Designing a minibinder for a DUF488 protein

The target is the DUF488 domain-containing protein from Oceanidesulfovibrio indonesiensis.

Target sequence: METPIMPTNKIGMSYYGKESQFQNPVGITSGIPSGSSLSSNRHAPWLSPPFDISAKFNKGEISYAALKEIYRQLVAIDLEQFRCTIDALFDRFGNGIVLLGCQKNPSKCHRSILAEFINEHTEHQAVEVSEQHQLIEVDYAQIIADNPL

Starting binder: MSEKLKELYAEALRSGISEEKIEKVIAIGEAMGEPTAPEIALAWYIEPHNMAKYLSSPDGKREARRLRQ

Here is the predicted structure of the unmutated complex.
């Protein structure tokens, strides 16, 4: 099993089921999925939407665009707080972080909203880690235009 | 204002979140149109606020060093 080496200026984005492939996985869901081998110490739930909102999104009761707008407005209240929260991930977990969402498809997962805001408001660059372990620069803002739900 | 929202308002103030920011969070929740959305939005905002403060603190940095060992 090959483990990708993350450049220091990038934050990997992936999903649960892949955590054993990474040297530095960090979960960004409200709770650790059943069956995950990820230690509870490697979990950053403060980066996820509240469980009730996440549940509505997963059921299709709110759209990706609606979830993103809610998240955008809340983050904009204190952008320095958001930046500090992201930078502190490196103090806490070290370099080469790969953030794990709950859905394989990035267009169905809140990680893509978080990734867009990382790119917009921090010095880091969020990248998807493909099935072939390539680092893919996704235009996360374009996801809304390509997937209107 | 519901009792739950009053409790969260008080908690946010104790956490050091300004009334101005709290009111913005509540307004975002109210715009969602769900009866409990203001409570959900405020509860959501308090957690990353507190975590950002903790992670930047000496105690948070000490914990980070332990976890990396």
């Amino acid at each position: 099993m090959e483990t990708p080496i993350m450049p220091t200026n990038k934050i990997g984005m992936s999903y649960y089921g892949k955590e054993s492939q990474f040297q530095n996985p960090v979960g960004i869901t409200s709770g650790i999925p059943s069956g995950s081998s990820l230690s509870s110490n490697r979990h950053a739930p403060w980066l996820s939407p509240p469980f009730d909102i996440s549940a509505k999104f997963n059921k299709g009761e709110i759209s990706y665009a609606a979830l993103k707008e809610i998240y955008r407005q809340l983050v904009a209240i204190d952008l320095e707080q958001f930046r500090c929260t992201i930078d502190a991930l490196f103090d806490r977990f070290g370099n080469g972080i790969v953030l794990l969402g709950c859905q394989k498809n990035p267009s169905k997962c809140h990680r893509s909203i978080l990734a867009e805001f990382i790119n917009e408001h921090t010095e880091h660059q969020a990248v998807e880690v493909s099935e072939q372990h390539q680092l893919i620069e996704v235009d996360y803002a374009q996801i809304i235009a390509d997937n209107p739900l | 204002m519901s009792e739950k929202l009053k409790e969260l308002y008080a908690e946010a103030l104790r956490s050091g979140i300004s009334e101005e920011k709290i009111e913005k969070v509540i307004a975002i929740g109210e715009a969602m149109g769900e009866p409990t959305a203001p409570e959900i939005a405020l509860a959501w905002y308090i957690e990353p606020h507190n975590m950002a403060k903790y992670l930047s603190s000496p105690d948070g940095k000490r914990e980070a060093r332990r976890l990396r060992q």

The structures and binding effects described here, however plausible, are computed rather than measured.

Q: Does A41F reduce the binder's predicted affinity for the target?

A: No, it raises it. In the binder's third helix, alanine makes no lasting contact, whereas phenylalanine reaches the target's P50, I53, I70 and L74. Filling this hydrophobic patch probably outweighs the contacts that nearby side chains lose. This candidate becomes the baseline, the design that further edits build on.

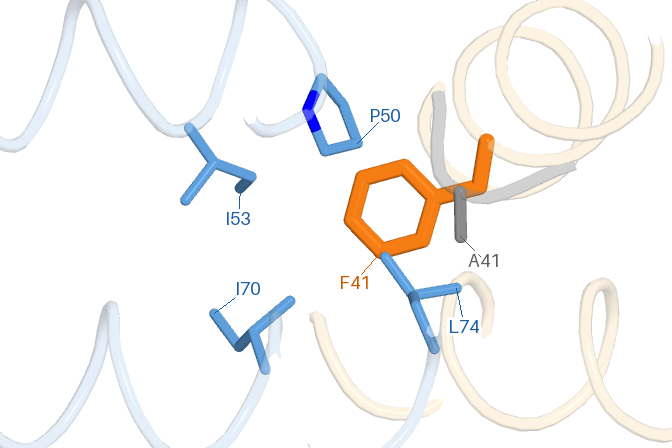
A41F beside the target's P50, I53, I70 and L74, with the old side chain gray, the new one orange and target residues blue. These views use one predicted model apiece and draw its polar contacts as dashes; the text follows the consensus of the predictions, so the two can differ.

Q: Is L67Q expected to hold the target more firmly than the baseline does?

A: No, about as firmly. Leucine, in the fourth helix, rests against the target's N41 and R92, which glutamine only grazes. These contacts seem to contribute little, and the baseline stays.

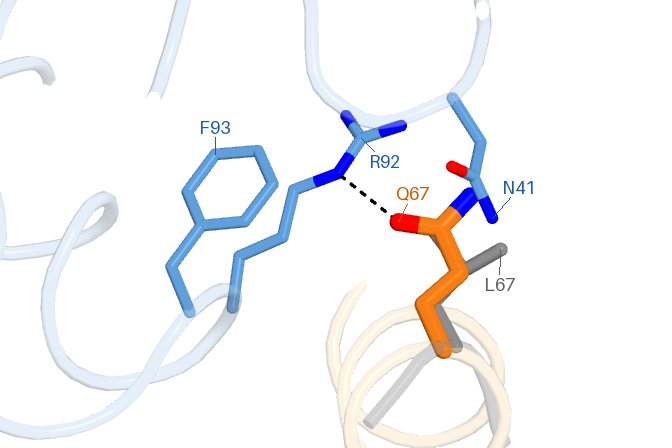
L67Q with the target's N41, R92 and F93.

Q: Is K21I+W44Y predicted to be worse at binding than the baseline?

A: Yes, far worse, so it is dropped. In the second helix, I21 still touches the target's I77 but cannot form lysine's salt bridge to D78. In the third, Y44 keeps tryptophan's hydrogen bond to the backbone of target S48 and its contacts with P49, P50 and L74. The lost charge pair, the smaller ring or both could be responsible.

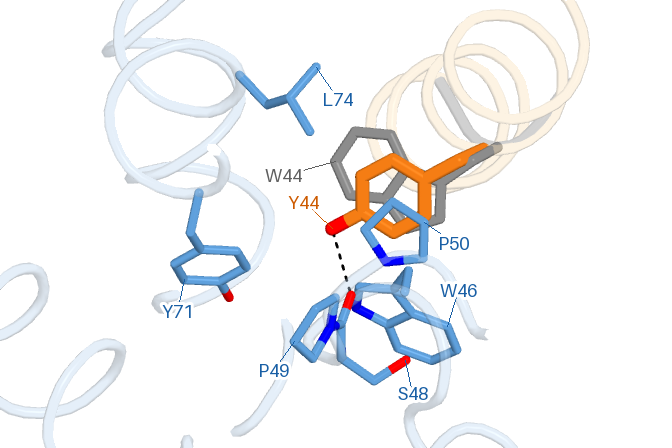
W44Y among the target's W46, S48, P49, P50, Y71 and L74.

Q: Should we expect A52Y to bind worse than the baseline?

A: No, about the same. Alanine, in the third helix, only skims the target's Q81, C84 and T85, while tyrosine settles against Q81 and C84. The added contact brings no clear benefit, and the edit is not kept.

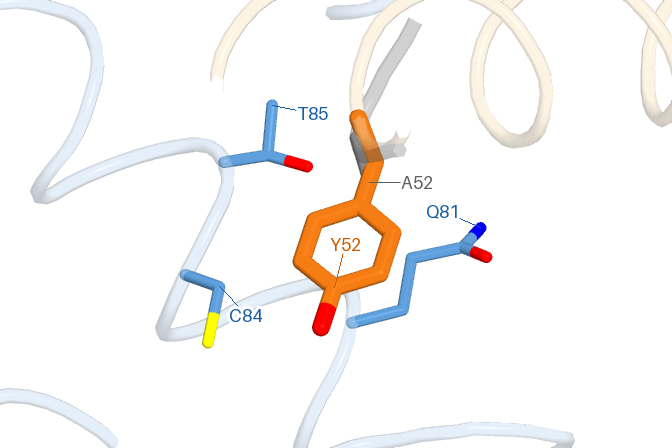
A52Y with the target's Q81, C84 and T85.

Q: Can we make F41L without a predicted loss of binding?

A: Yes, binding should hold steady. Of the ring's partners, leucine keeps only target L74, while the binder's W44 regains contact with target Y71. A medium-sized hydrophobic side chain may be enough here, though the baseline retains F41.

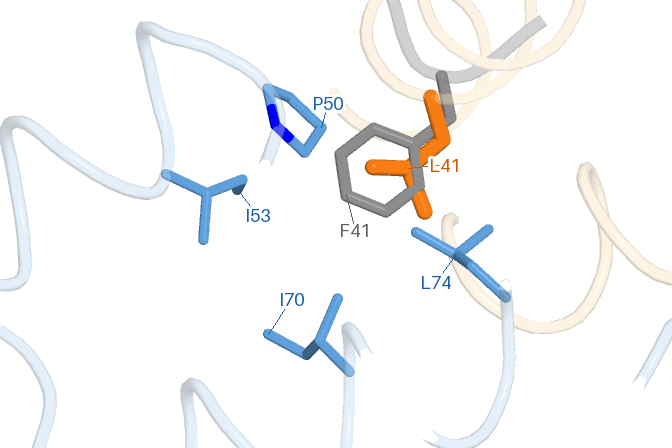
F41L against the target's P50, I53, I70 and L74.

Q: Is E34Q+F41M bad news for predicted binding?

A: No, it is neutral news. Glutamine, in a binder loop, gives up a salt bridge to target K56 but also ends the like-charge encounter with D52, and these effects may cancel. Methionine covers the target's P50, I53 and L74, much as phenylalanine does. Neither edit is kept.

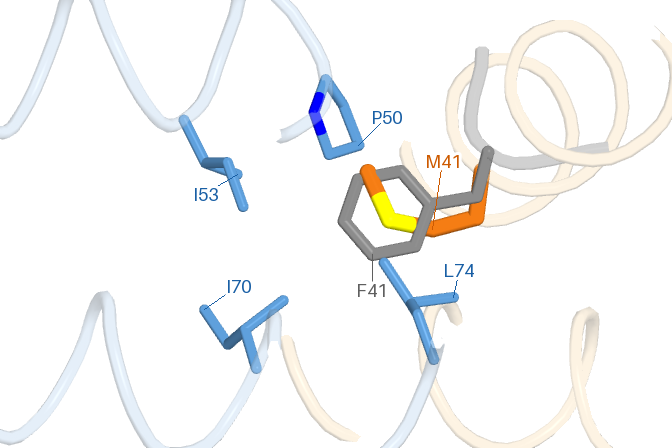
F41M against the target's P50, I53, I70 and L74.

Q: Does K24R+E34Q lower the computed affinity?

A: No, it leaves it about as is. Arginine, in the second helix, leans on target I77 as lysine does, presumably through the hydrocarbon part of its side chain. Q34 again sheds both attraction to target K56 and repulsion from D52. The baseline is unchanged.

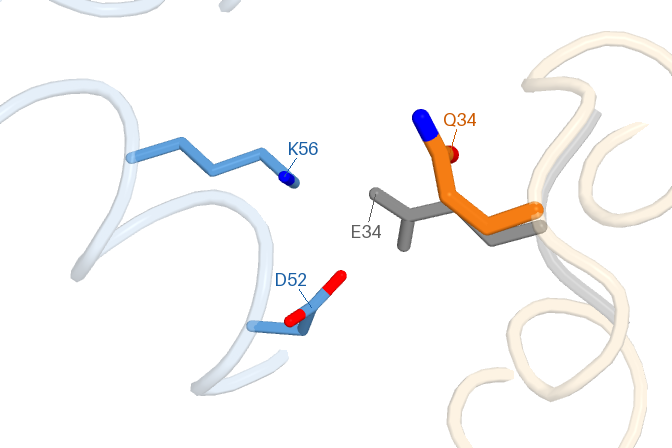
E34Q near the target's D52 and K56.

Q: Does E63F leave the target more firmly bound in the prediction?

A: No, just as firmly. In the baseline, this fourth-helix glutamate only brushes target R92, and phenylalanine finds no stable partner. A hydrophobic ring seems to offer nothing without a surface to cover, and it is set aside.

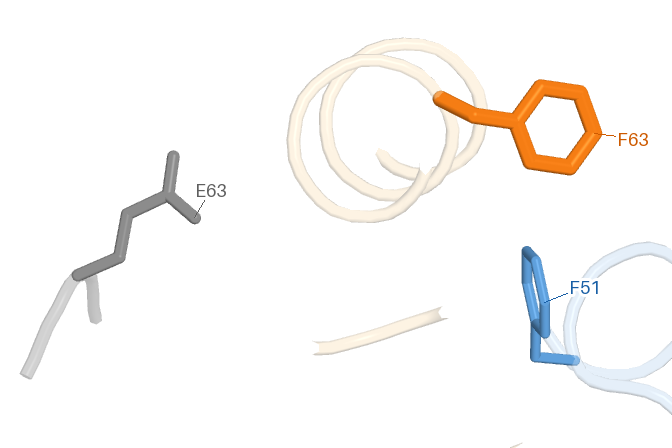
E63F and the target's F51, with the old binder laid onto the new pose.

Q: Is L67R a worse binder than the baseline, as modelled?

A: No, it is equivalent. Arginine loses leucine's contacts with the target's N41 and R92, and the binder's R68 loses a hydrogen bond to the backbone of target D91. As with glutamine, position 67 appears forgiving. Leucine stays.

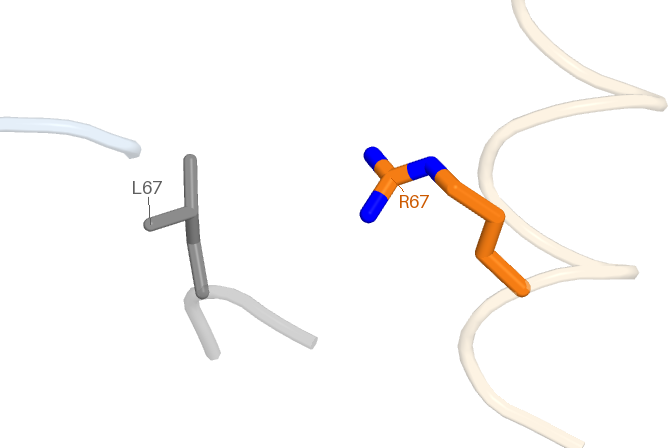
L67R, with the old binder laid onto the new pose and no target residue close enough to draw.

Q: In deciding what to keep, should we expect E34K to bind worse?

A: No, about the same as the baseline, which stands. Reversing the loop's charge removes the salt bridge to target K56, and lysine comes only fleetingly near D52. With opposite target charges so close together, neither sign seems to have an advantage.

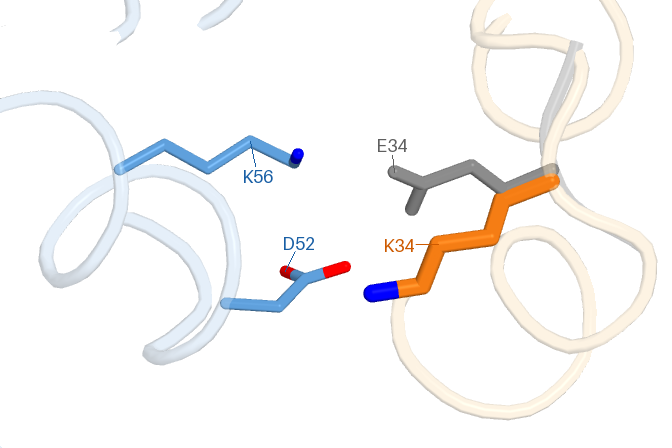
E34K near the target's D52 and K56.

Q: Can we order W44L+L55I without expecting to lose binding?

A: No, predicted binding drops sharply, and the pair is discarded. L44 keeps only target P50, losing P49, L74 and the hydrogen bond to the S48 backbone, which leucine's side chain cannot donate. I55, further along the third helix, keeps target A88 and adds W46. Losing tryptophan is the likelier cause, though neither edit is tested alone.

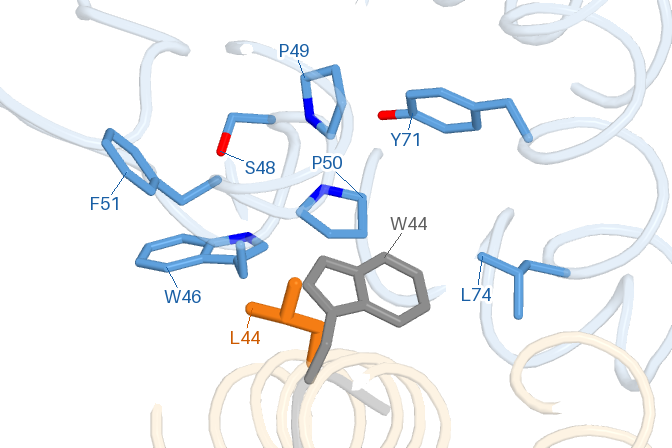
W44L among the target's W46, S48, P49, P50, F51, Y71 and L74.

Q: Does M51Y+A64R spell trouble for modelled binding?

A: No, it makes little difference. Y51, in the third helix, preserves methionine's contact with target W46 and adds a hydrogen bond to R92. R64, in the fourth, trades alanine's contact with target R92 for a salt bridge to D91. The new polar bonds may merely repay the cost of displacing water. The pair is not kept.

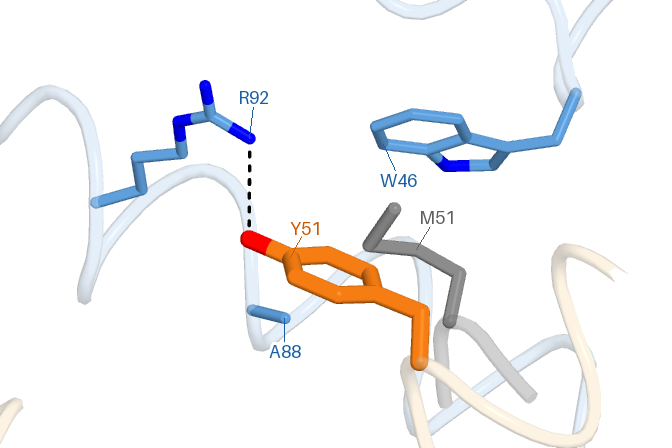
M51Y with the target's W46, A88 and R92.

Q: Does Y45I+L55I reduce the predicted affinity?

A: No, it raises it, and this becomes the baseline. In the third helix, I45 touches target I77 as tyrosine does, while I55 extends from target A88 to D91 and R92. The binder's H49 also gains contact with target Q81, and its E63 pairs with R92. The helix may sit more snugly, but neither edit can be credited separately.

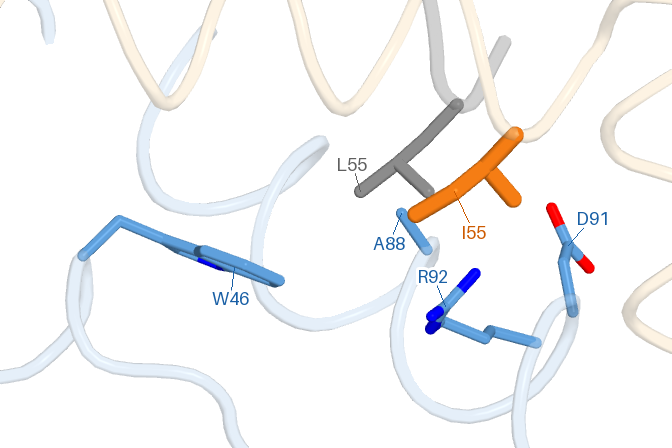
L55I with the target's W46, A88, D91 and R92.

Q: Is S56N computed to grip the target more firmly than the baseline does?

A: No, less firmly, so serine stays. Neither residue makes lasting target contact from this third-helix position, so direct contacts do not explain the result. The neighbouring I55 loses touch with target D91, which hints at a small shift.

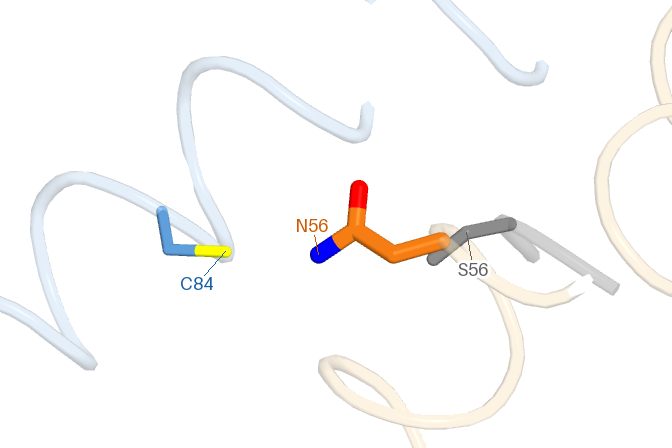
S56N near the target's C84.

Q: Is I45F predicted to bind worse than the baseline?

A: No, it binds better in the prediction and is carried forward. Both side chains meet target I77, but with phenylalanine the binder's W44 regains target P49 and its P48 reaches T85. A ring without tyrosine's hydroxyl may suit this hydrophobic spot and help seat the helix.

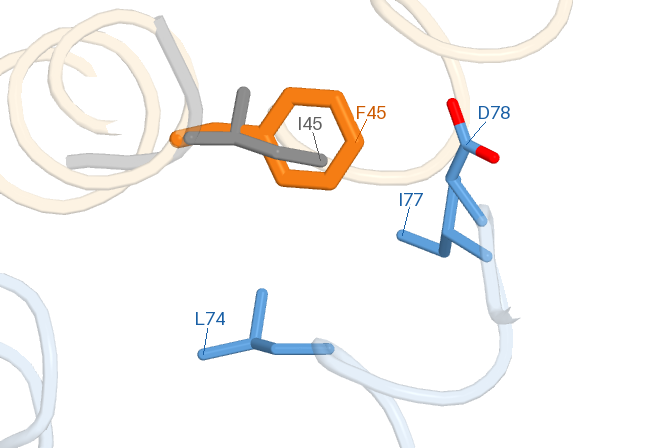
I45F beside the target's L74, I77 and D78.

Q: Should A64D be expected to bind worse than the baseline?

A: Yes, far worse, and it is not kept. Aspartate turns alanine's contact with target R92 into a salt bridge, but the binder's P48, H49 and I55 lose packing against the target's T85, Q81 and D91, respectively. A negative charge close to target D91 may disturb the fit, consistent with arginine being tolerated here alongside M51Y.

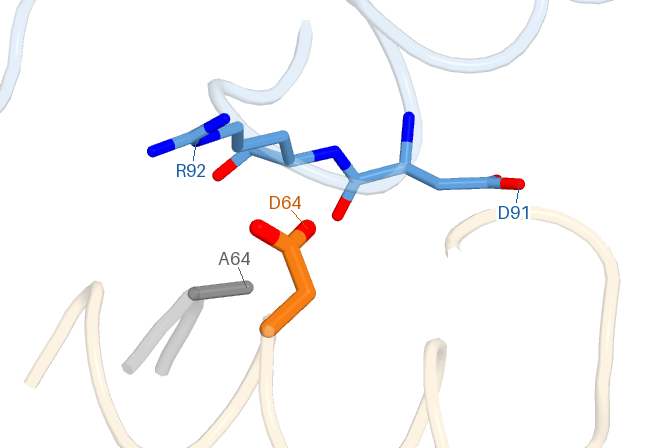
A64D beside the target's D91 and R92.

The best design overall carries A41F+Y45F+L55I and is predicted to bind far better than the starting binder.

Final binder: MSEKLKELYAEALRSGISEEKIEKVIAIGEAMGEPTAPEIFLAWFIEPHNMAKYISSPDGKREARRLRQ

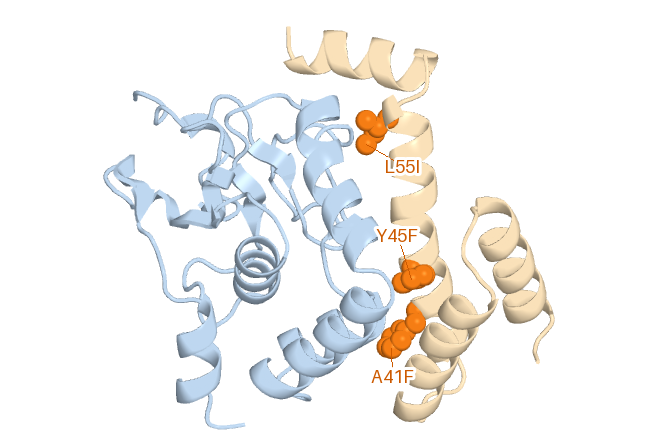
The final complex, with the target pale blue, the binder pale orange and side chains that differ from the start as orange spheres.

The predictions favor a binder whose third helix supplies a hydrophobic core. Position 41 needs more bulk than alanine against the target's P50, I53, I70 and L74, with phenylalanine, leucine and methionine all serving. Tryptophan looks safest at 44, where it bonds to the backbone of target S48, although both replacements come with a second edit. Phenylalanine at 45 suits target I77, and isoleucine at 55 fits against A88, D91 and R92, without its own benefit being isolated.

Around this core, the predictions favor keeping the binder's K21 paired with target D78, with the same caveat as for W44, and leaving alanine at 64 and serine at 56. Binder positions 24, 34, 51, 52, 63 and 67 tolerate the changes tried without clear gain. The edits to avoid are aspartate at 64, asparagine at 56 and, probably, smaller side chains at 44. On this target, an added salt bridge or hydrogen bond does not by itself improve predicted binding.